Q: The target is the Erysipelotrichaceae bacterium protein annotated as "Transcriptional", possibly just one domain of it: MKELIDALQQFLYLNRPSRNTGDLSVGERMVMMALSRHLPIDKKSMLPSELGIHLGLSRSAVTPLLNSLEAKNYLKREVNPHDRRQILIIPFSDKMNFHEKRQHQIEKNLSVLSMEEQKQLLDLIDKLNSYTTETRESNP

The starting binder is a nanobody, numbered sequentially along its chain: QVQLQESGGGLVQPGGSLRLSCAASGTSSSLYRMGWYRQAPGKERELVASINRYGLGLYAESVEGRFTISRDNVKNTLYLQMNSLKPEDTAMYYCRDFFSESWGQGTQVTVSS

Here is the predicted structure of the unmutated complex.
């Protein structure tokens, strides 16, 4: 148990974002990385609801991150001209290129694992996340 | 090589219910995180629900409380139970396997008075 905890802490430290993006919080970086991973090449925007699903975050947790990122000029929000009830998150392309490079480096690092090892790791992380979600909801 | 086939769409009155299915083929492995997207004409495609392998479902606000995502890992089949349907739920519904990044062909849901 202690060895696994130490290994997890070392992994998080070694994979921390570089100082060159040090003006963003962890949550803000998670938002930009999710936009980098989940926006198709031909799509320029994402709905806040989709972002919340990908991050496993409520609207109340996502909104302050979007406000801060917009103030820092990482993204803008626009009303969909075809449905005024939809707010579209539009990241700026120069900010996306940096986070796309970070995404690619993570993918390269994970490729040291076989496909089967990647599936096993994903399965274990999903199990832990499901338990953590239950524990937080039970312990106010 | 994962192939996804949606079914169960159709025409339904407001307040009605539908159950969508998505059958996966082309793999012997269990699937991981899956989701349902929808797209209406003139709107952005939106993720409405996702579910991990252990049954943790996450929902868009617009469908929470009305839609339930579920899965059968033995059959490799994803489901979306849609209750209390509204005209704004009218869209083409797509199944996605996030790991393989595969999409289904879609099934039309039309909620019309």
């Amino acid at each position: 148990m202690k060895e696994l905890i130490d290994a997890l802490q070392q992994f998080l430290y070694l994979n921390r974002p570089s100082r060159n993006t040090g003006d963003l919080s962890v949550g803000e970086r998670m938002v930009m990385m999710a936009l980098s991973r989940h926006l198709p090449i031909d799509k320029k925007s994402m709905l806040p609801s989709e972002l919340g699903i990908h991050l496993g975050l409520s609207r109340s947790a996502v909104t302050p991150l979007l406000n801060s990122l917009e103030a820092k000029n990482y993204l803008k929000r626009e009303v969909n001209p075809h449905d005024r009830r939809q707010i579209l998150i539009i990241p700026f392309s120069d900010k996306m290129n940096f986070h796309e490079k970070r995404q690619h480096q993570i993918e390269k690092n994970l490729s040291v694992l076989s496909m089967e090892e990647q599936k096993q790791l994903l399965d274990l992380i999903d199990k832990l996340n499901s338990y953590t979600t239950e524990t937080r909801e039970s312990n106010p | 090589q994962v192939q996804l086939q949606e079914s169960g769409g159709g025409l339904v009155q407001p307040g009605g219910s539908l159950r969508l299915s998505c059958a996966a083929s082309g793999t012997s492995s269990s699937l991981y995180r899956m989701g349902w997207y929808r797209q209406a004409p003139g709107k952005e495609r939106e993720l409405v629900a996702s579910i991990n392998r252990y049954g943790l479902g996450l929902y868009a606000e617009s469908v929470e409380g009305r839609f339930t995502i579920s899965r059968d890992n033995v059959k490799n089949t994803l489901y979306l139970q849609m209750n209390s349907l509204k005209p704004e739920d009218t869209a083409m519904y797509y199944c996605r396997d996030f790991f393989s990044e595969s999409w289904g062909q879609g099934t039309q849901v039309t909620v019309s008075s």

A: Every structure and binding effect here is a computational prediction, and none comes from an experiment.

Q: The first step is F99W in the binder's CDR3, where F99 rests against the target's M115, K119 and L122. Does it help or hurt?

A: It is predicted to help, so this variant becomes the reference, the best design so far. W99 keeps those contacts and also reaches the target's Q118. The larger ring probably covers more of the nonpolar surface along this helix.

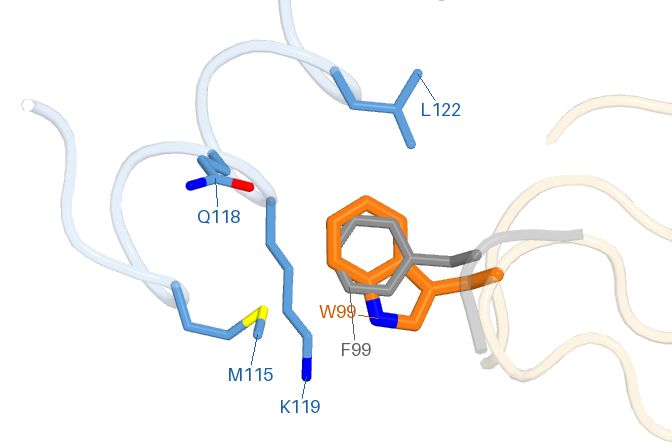
F99W beside target M115, Q118, K119 and L122, with the old side chain gray, the new one orange and target residues blue. In every panel, a dashed line is a polar contact in that particular model; the text counts only contacts that most of the models share.

Q: Y32 in CDR1 lies against the target's K119, L122 and D123. Would Y32K hurt how this binder sticks?

A: Yes, it's predicted to hurt badly, and the variant cannot be placed reliably on the target. Lysine might pair with D123, but it gives up the broad aromatic face and brings a positive charge near K119. Either could explain the loss.

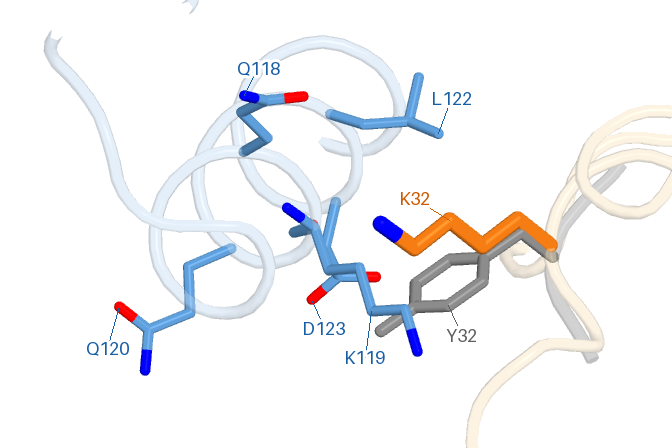
Y32K laid onto the reference pose, with target K119, L122 and D123.

Q: R33, also in CDR1, forms a salt bridge with the target's D126. Would you expect R33K to help the binder engage?

A: No, it should hinder engagement. K33 finds no lasting partner, and the binder's N52 also loses its packing against D126. Charge alone seems insufficient: arginine's longer reach and forked tip probably make the bridge possible.

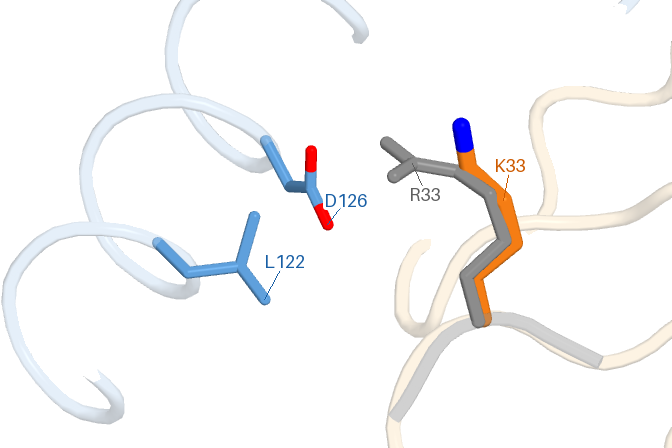
R33K with target L122 and D126.

Q: N52 in CDR2 sits against the target's D126 and hydrogen-bonds to its S130. Is binding preserved in the N52H variant?

A: No, predicted binding drops sharply, and no dependable binding arrangement emerges. Histidine can form hydrogen bonds too, but its ring may be too bulky for the space asparagine fills.

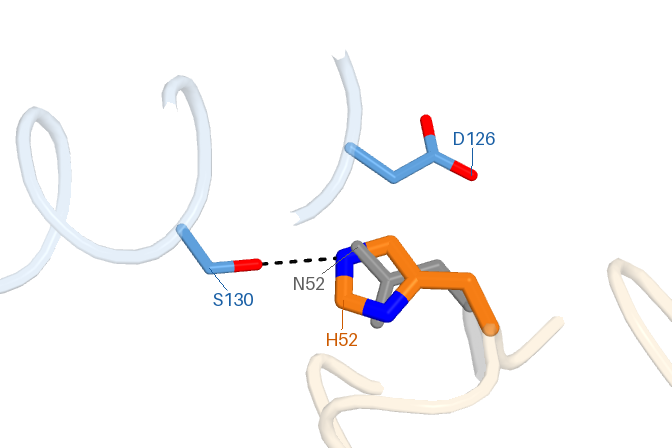
N52H with target D126 and S130.

Q: S50 in CDR2 only grazes the target's I53. Does S50P impair binding?

A: No, predicted binding stays about the same, and the reference is unchanged. P50 settles against I53, while the binder's Y32 loses touch with the target's L122. The gain and loss may cancel.

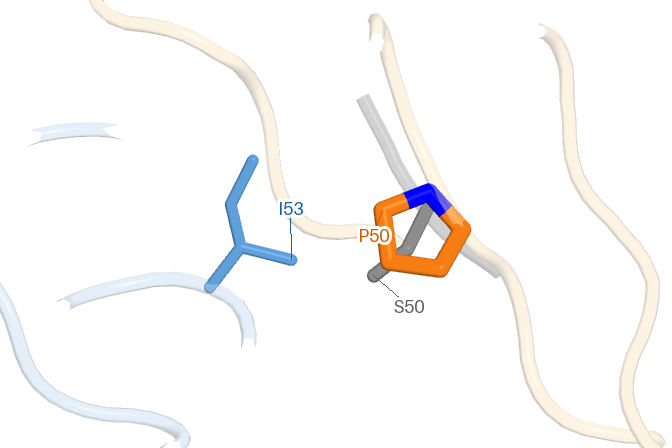
S50P with target I53.

Q: Back at N52, which meets the target's D126 and S130, would N52Y help or hurt the interaction?

A: Hurt, and heavily, according to the prediction. As with histidine, the pose is too uncertain to read contacts from. Both results suggest that this site needs a compact polar side chain.

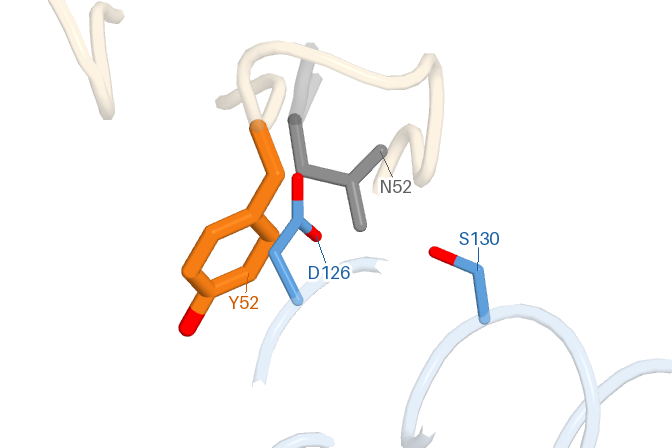
N52Y with target D126 and S130.

Q: L58 in CDR2 leans on the target's I53. Does L58V help or hurt?

A: It is predicted to hurt, and the binder's placement becomes uncertain. Valine is still nonpolar, but it is shorter and branches next to the backbone, so it may not meet I53 as leucine does.

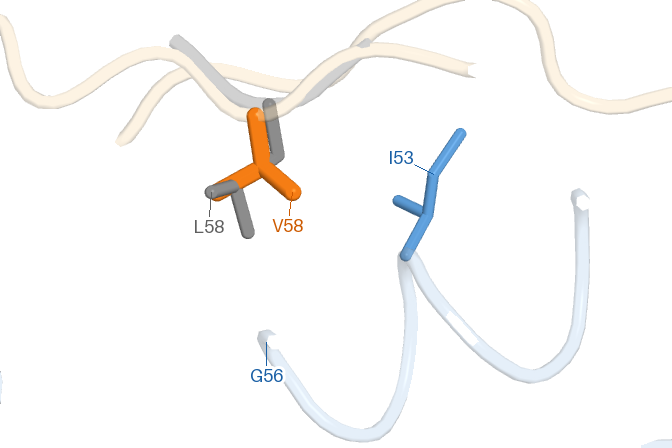
L58V with target I53 and G56.

Q: Would S50R, replacing the serine that brushes the target's I53, hurt how this binder sticks?

A: Yes, it's predicted to hurt a great deal, with no trustworthy pose. Serine and proline are both small, so a long, charged side chain probably has trouble fitting beside the nonpolar I53.

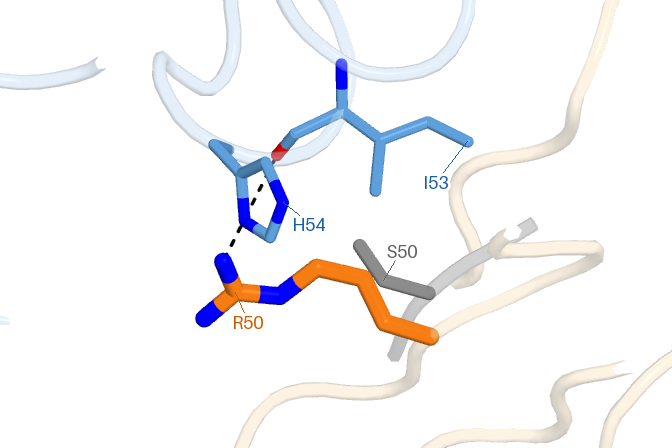
S50R with target I53 and H54.

Q: F98 in CDR3 makes only glancing contact with the target's H54. Would you expect F98S to help engagement?

A: No, it should hinder it, and the variant has no well-defined position on the target. So light a contact doesn't explain the loss. The ring may also support the shape of the binder's CDR3.

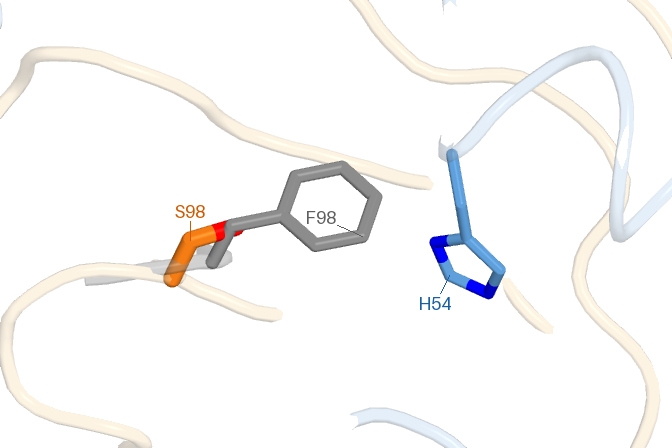
F98S with target H54.

Q: Is binding preserved with S50G, which removes the side chain skimming the target's I53?

A: Preserved and improved, the prediction says, so S50G joins F99W in the reference. G50 itself still hardly meets I53, but the binder's L58 now also reaches the target's G56 and L57. Some contacts go: binder Y32 with target L122, binder L56 with target S130, and the packing of binder K43 against target D83. Glycine may give CDR2 the room or flexibility to settle differently.

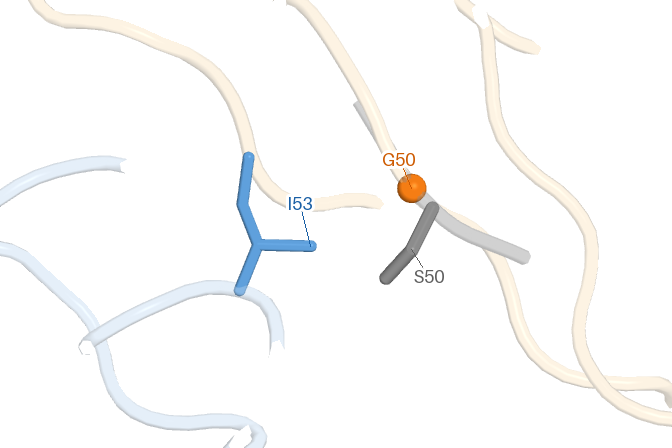
S50G with target I53.

Q: In this new reference, R33 still bridges to the target's D126. Does R33K impair binding here?

A: Yes, predicted binding is impaired again. K33 now hydrogen-bonds to the backbone of the target's H54, but makes no bridge to D126. That missing bridge is the likely cost in both backgrounds.

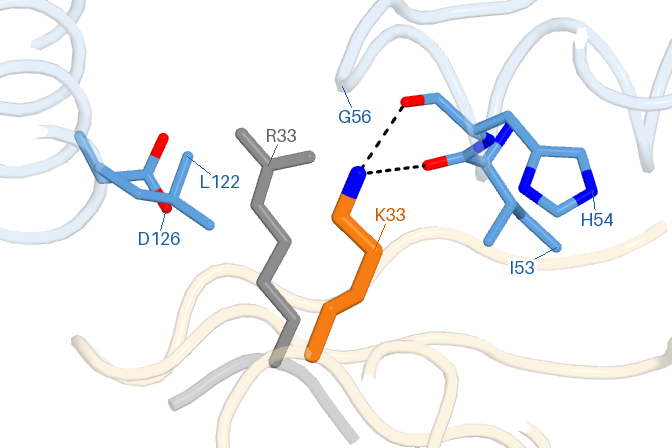
R33K with target I53, H54, G56, L122 and D126.

Q: The binder's L58 now nestles against the target's I53, G56 and L57. Would L58W help or hurt the interaction?

A: Hurt, by a large predicted margin, and the docking becomes unreliable. Taken with the valine result, this suggests that the site depends on leucine's shape as well as its nonpolar character.

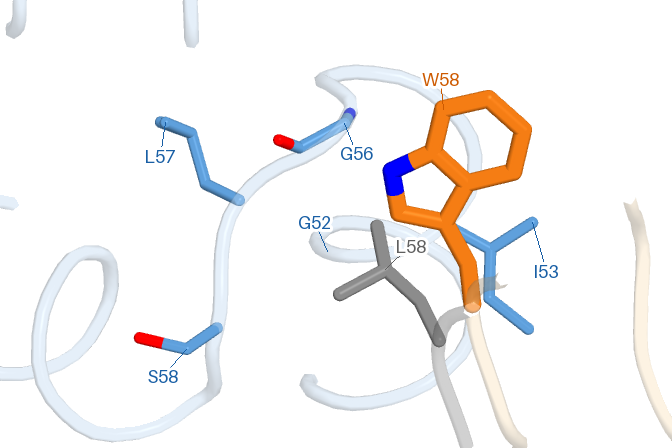
L58W with target I53, G56 and L57.

Q: The binder's L56, in CDR2, lightly brushes the target's G56, S130 and T133. Does L56P help or hurt?

A: It is predicted to help, and L56P is carried forward with F99W and S50G. P56 has no persistent target contact of its own. However, the binder's G55 backbone gains a hydrogen bond to the target's S130, and its R33 gains one to the backbone of the target's H54. Proline restricts the backbone, so it may hold the loop in a shape that suits these bonds.

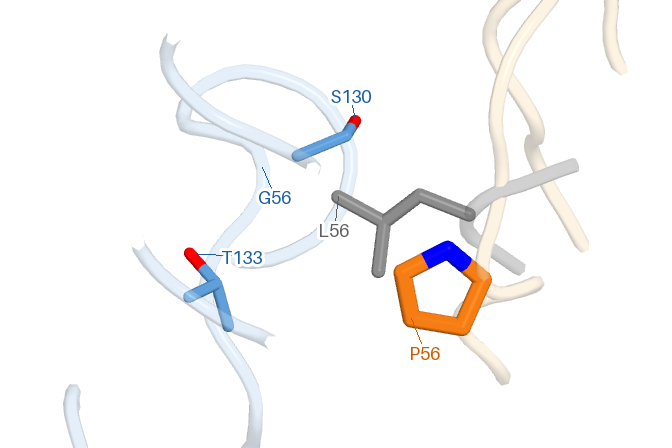
L56P with target G56, S130 and T133.

Q: With that proline in place, the binder's L58 still lies on the target's I53, G56 and L57. Would L58W hurt now?

A: Yes, it's again predicted to hurt severely. This time the contacts can be read: W58 meets I53 and G56 but not L57. The binder's R33 loses its bond to the target's H54 backbone, and the binder's framework L47 comes away from the target's E50. The bulky ring probably pushes the neighboring surfaces out of alignment.

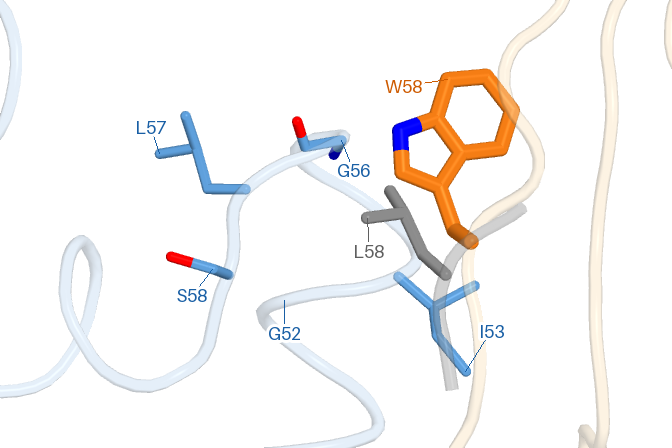
L58W with target I53, G56 and L57.

Q: Y54 in CDR2 lies along the target's D123, D126 and K127 and hydrogen-bonds to D123. Would you expect Y54I to help engagement?

A: No, it should hinder engagement greatly, and no convincing pose is found. Isoleucine has neither the flat ring nor the hydroxyl, and it likely makes a poor partner for this charged stretch of helix.

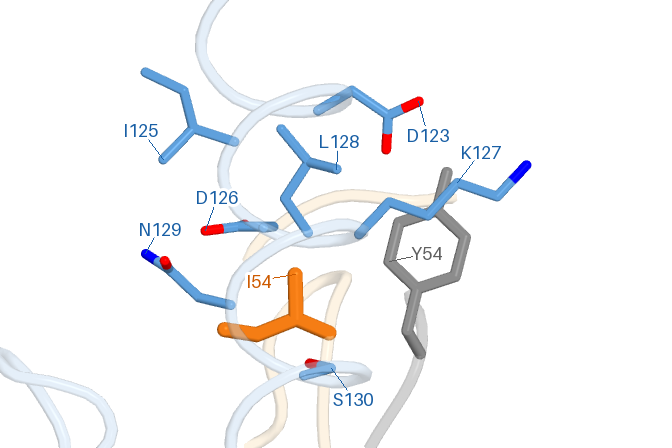
Y54I laid onto the reference pose, with target D123, D126, K127 and S130.

Q: Y54F keeps the ring that lies on those target residues and drops the hydroxyl. Is binding preserved?

A: No, predicted binding is reduced, though less than with isoleucine. F54 still covers D123, D126 and K127, and the binder's R53 gains packing against D123, but the tyrosine's hydrogen bond is gone. Ring and hydroxyl both appear to contribute.

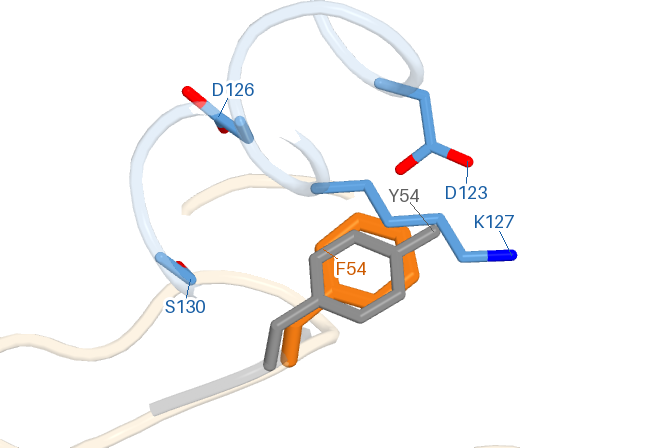
Y54F with target D123, D126, K127 and S130.

Q: Which design comes out best overall?

A: The one carrying S50G+L56P+F99W. It is predicted to bind far better than the starting nanobody, although confidence in its modelled interface is only moderate.

Its sequence is: QVQLQESGGGLVQPGGSLRLSCAASGTSSSLYRMGWYRQAPGKERELVAGINRYGPGLYAESVEGRFTISRDNVKNTLYLQMNSLKPEDTAMYYCRDFWSESWGQGTQVTVSS

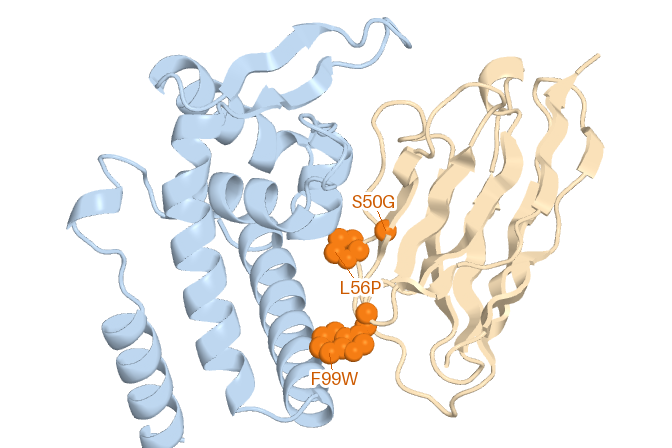
The whole final complex, with the target pale blue, the binder pale orange and the side chains that differ from the start as orange spheres.

Q: What does this target want from a binder?

A: The predictions favor aromatic and polar side chains along the target's M115 to S130 stretch. On the binder, that means tryptophan at 99 over the nonpolar end, tyrosine at 32, arginine at 33 to reach target D126, compact asparagine at 52 for target S130, and tyrosine at 54 with its hydroxyl on target D123.

Around the target's I53 to L57, they favor a close fit: binder leucine at 58 and phenylalanine at 98, with glycine at 50 and proline at 56 probably acting through loop shape. The modelled interface also includes salt bridges from binder R53, K43, E44, E61 and E88 to target D123, D83, K43, R59 and R85, respectively, but no mutation tests them.

The predictions argue against bulky replacements at binder positions 50, 52 and 58, lysine at 32 or 33, and serine at 98. They also disfavor trimming L58 or Y54, even to a chemically similar residue.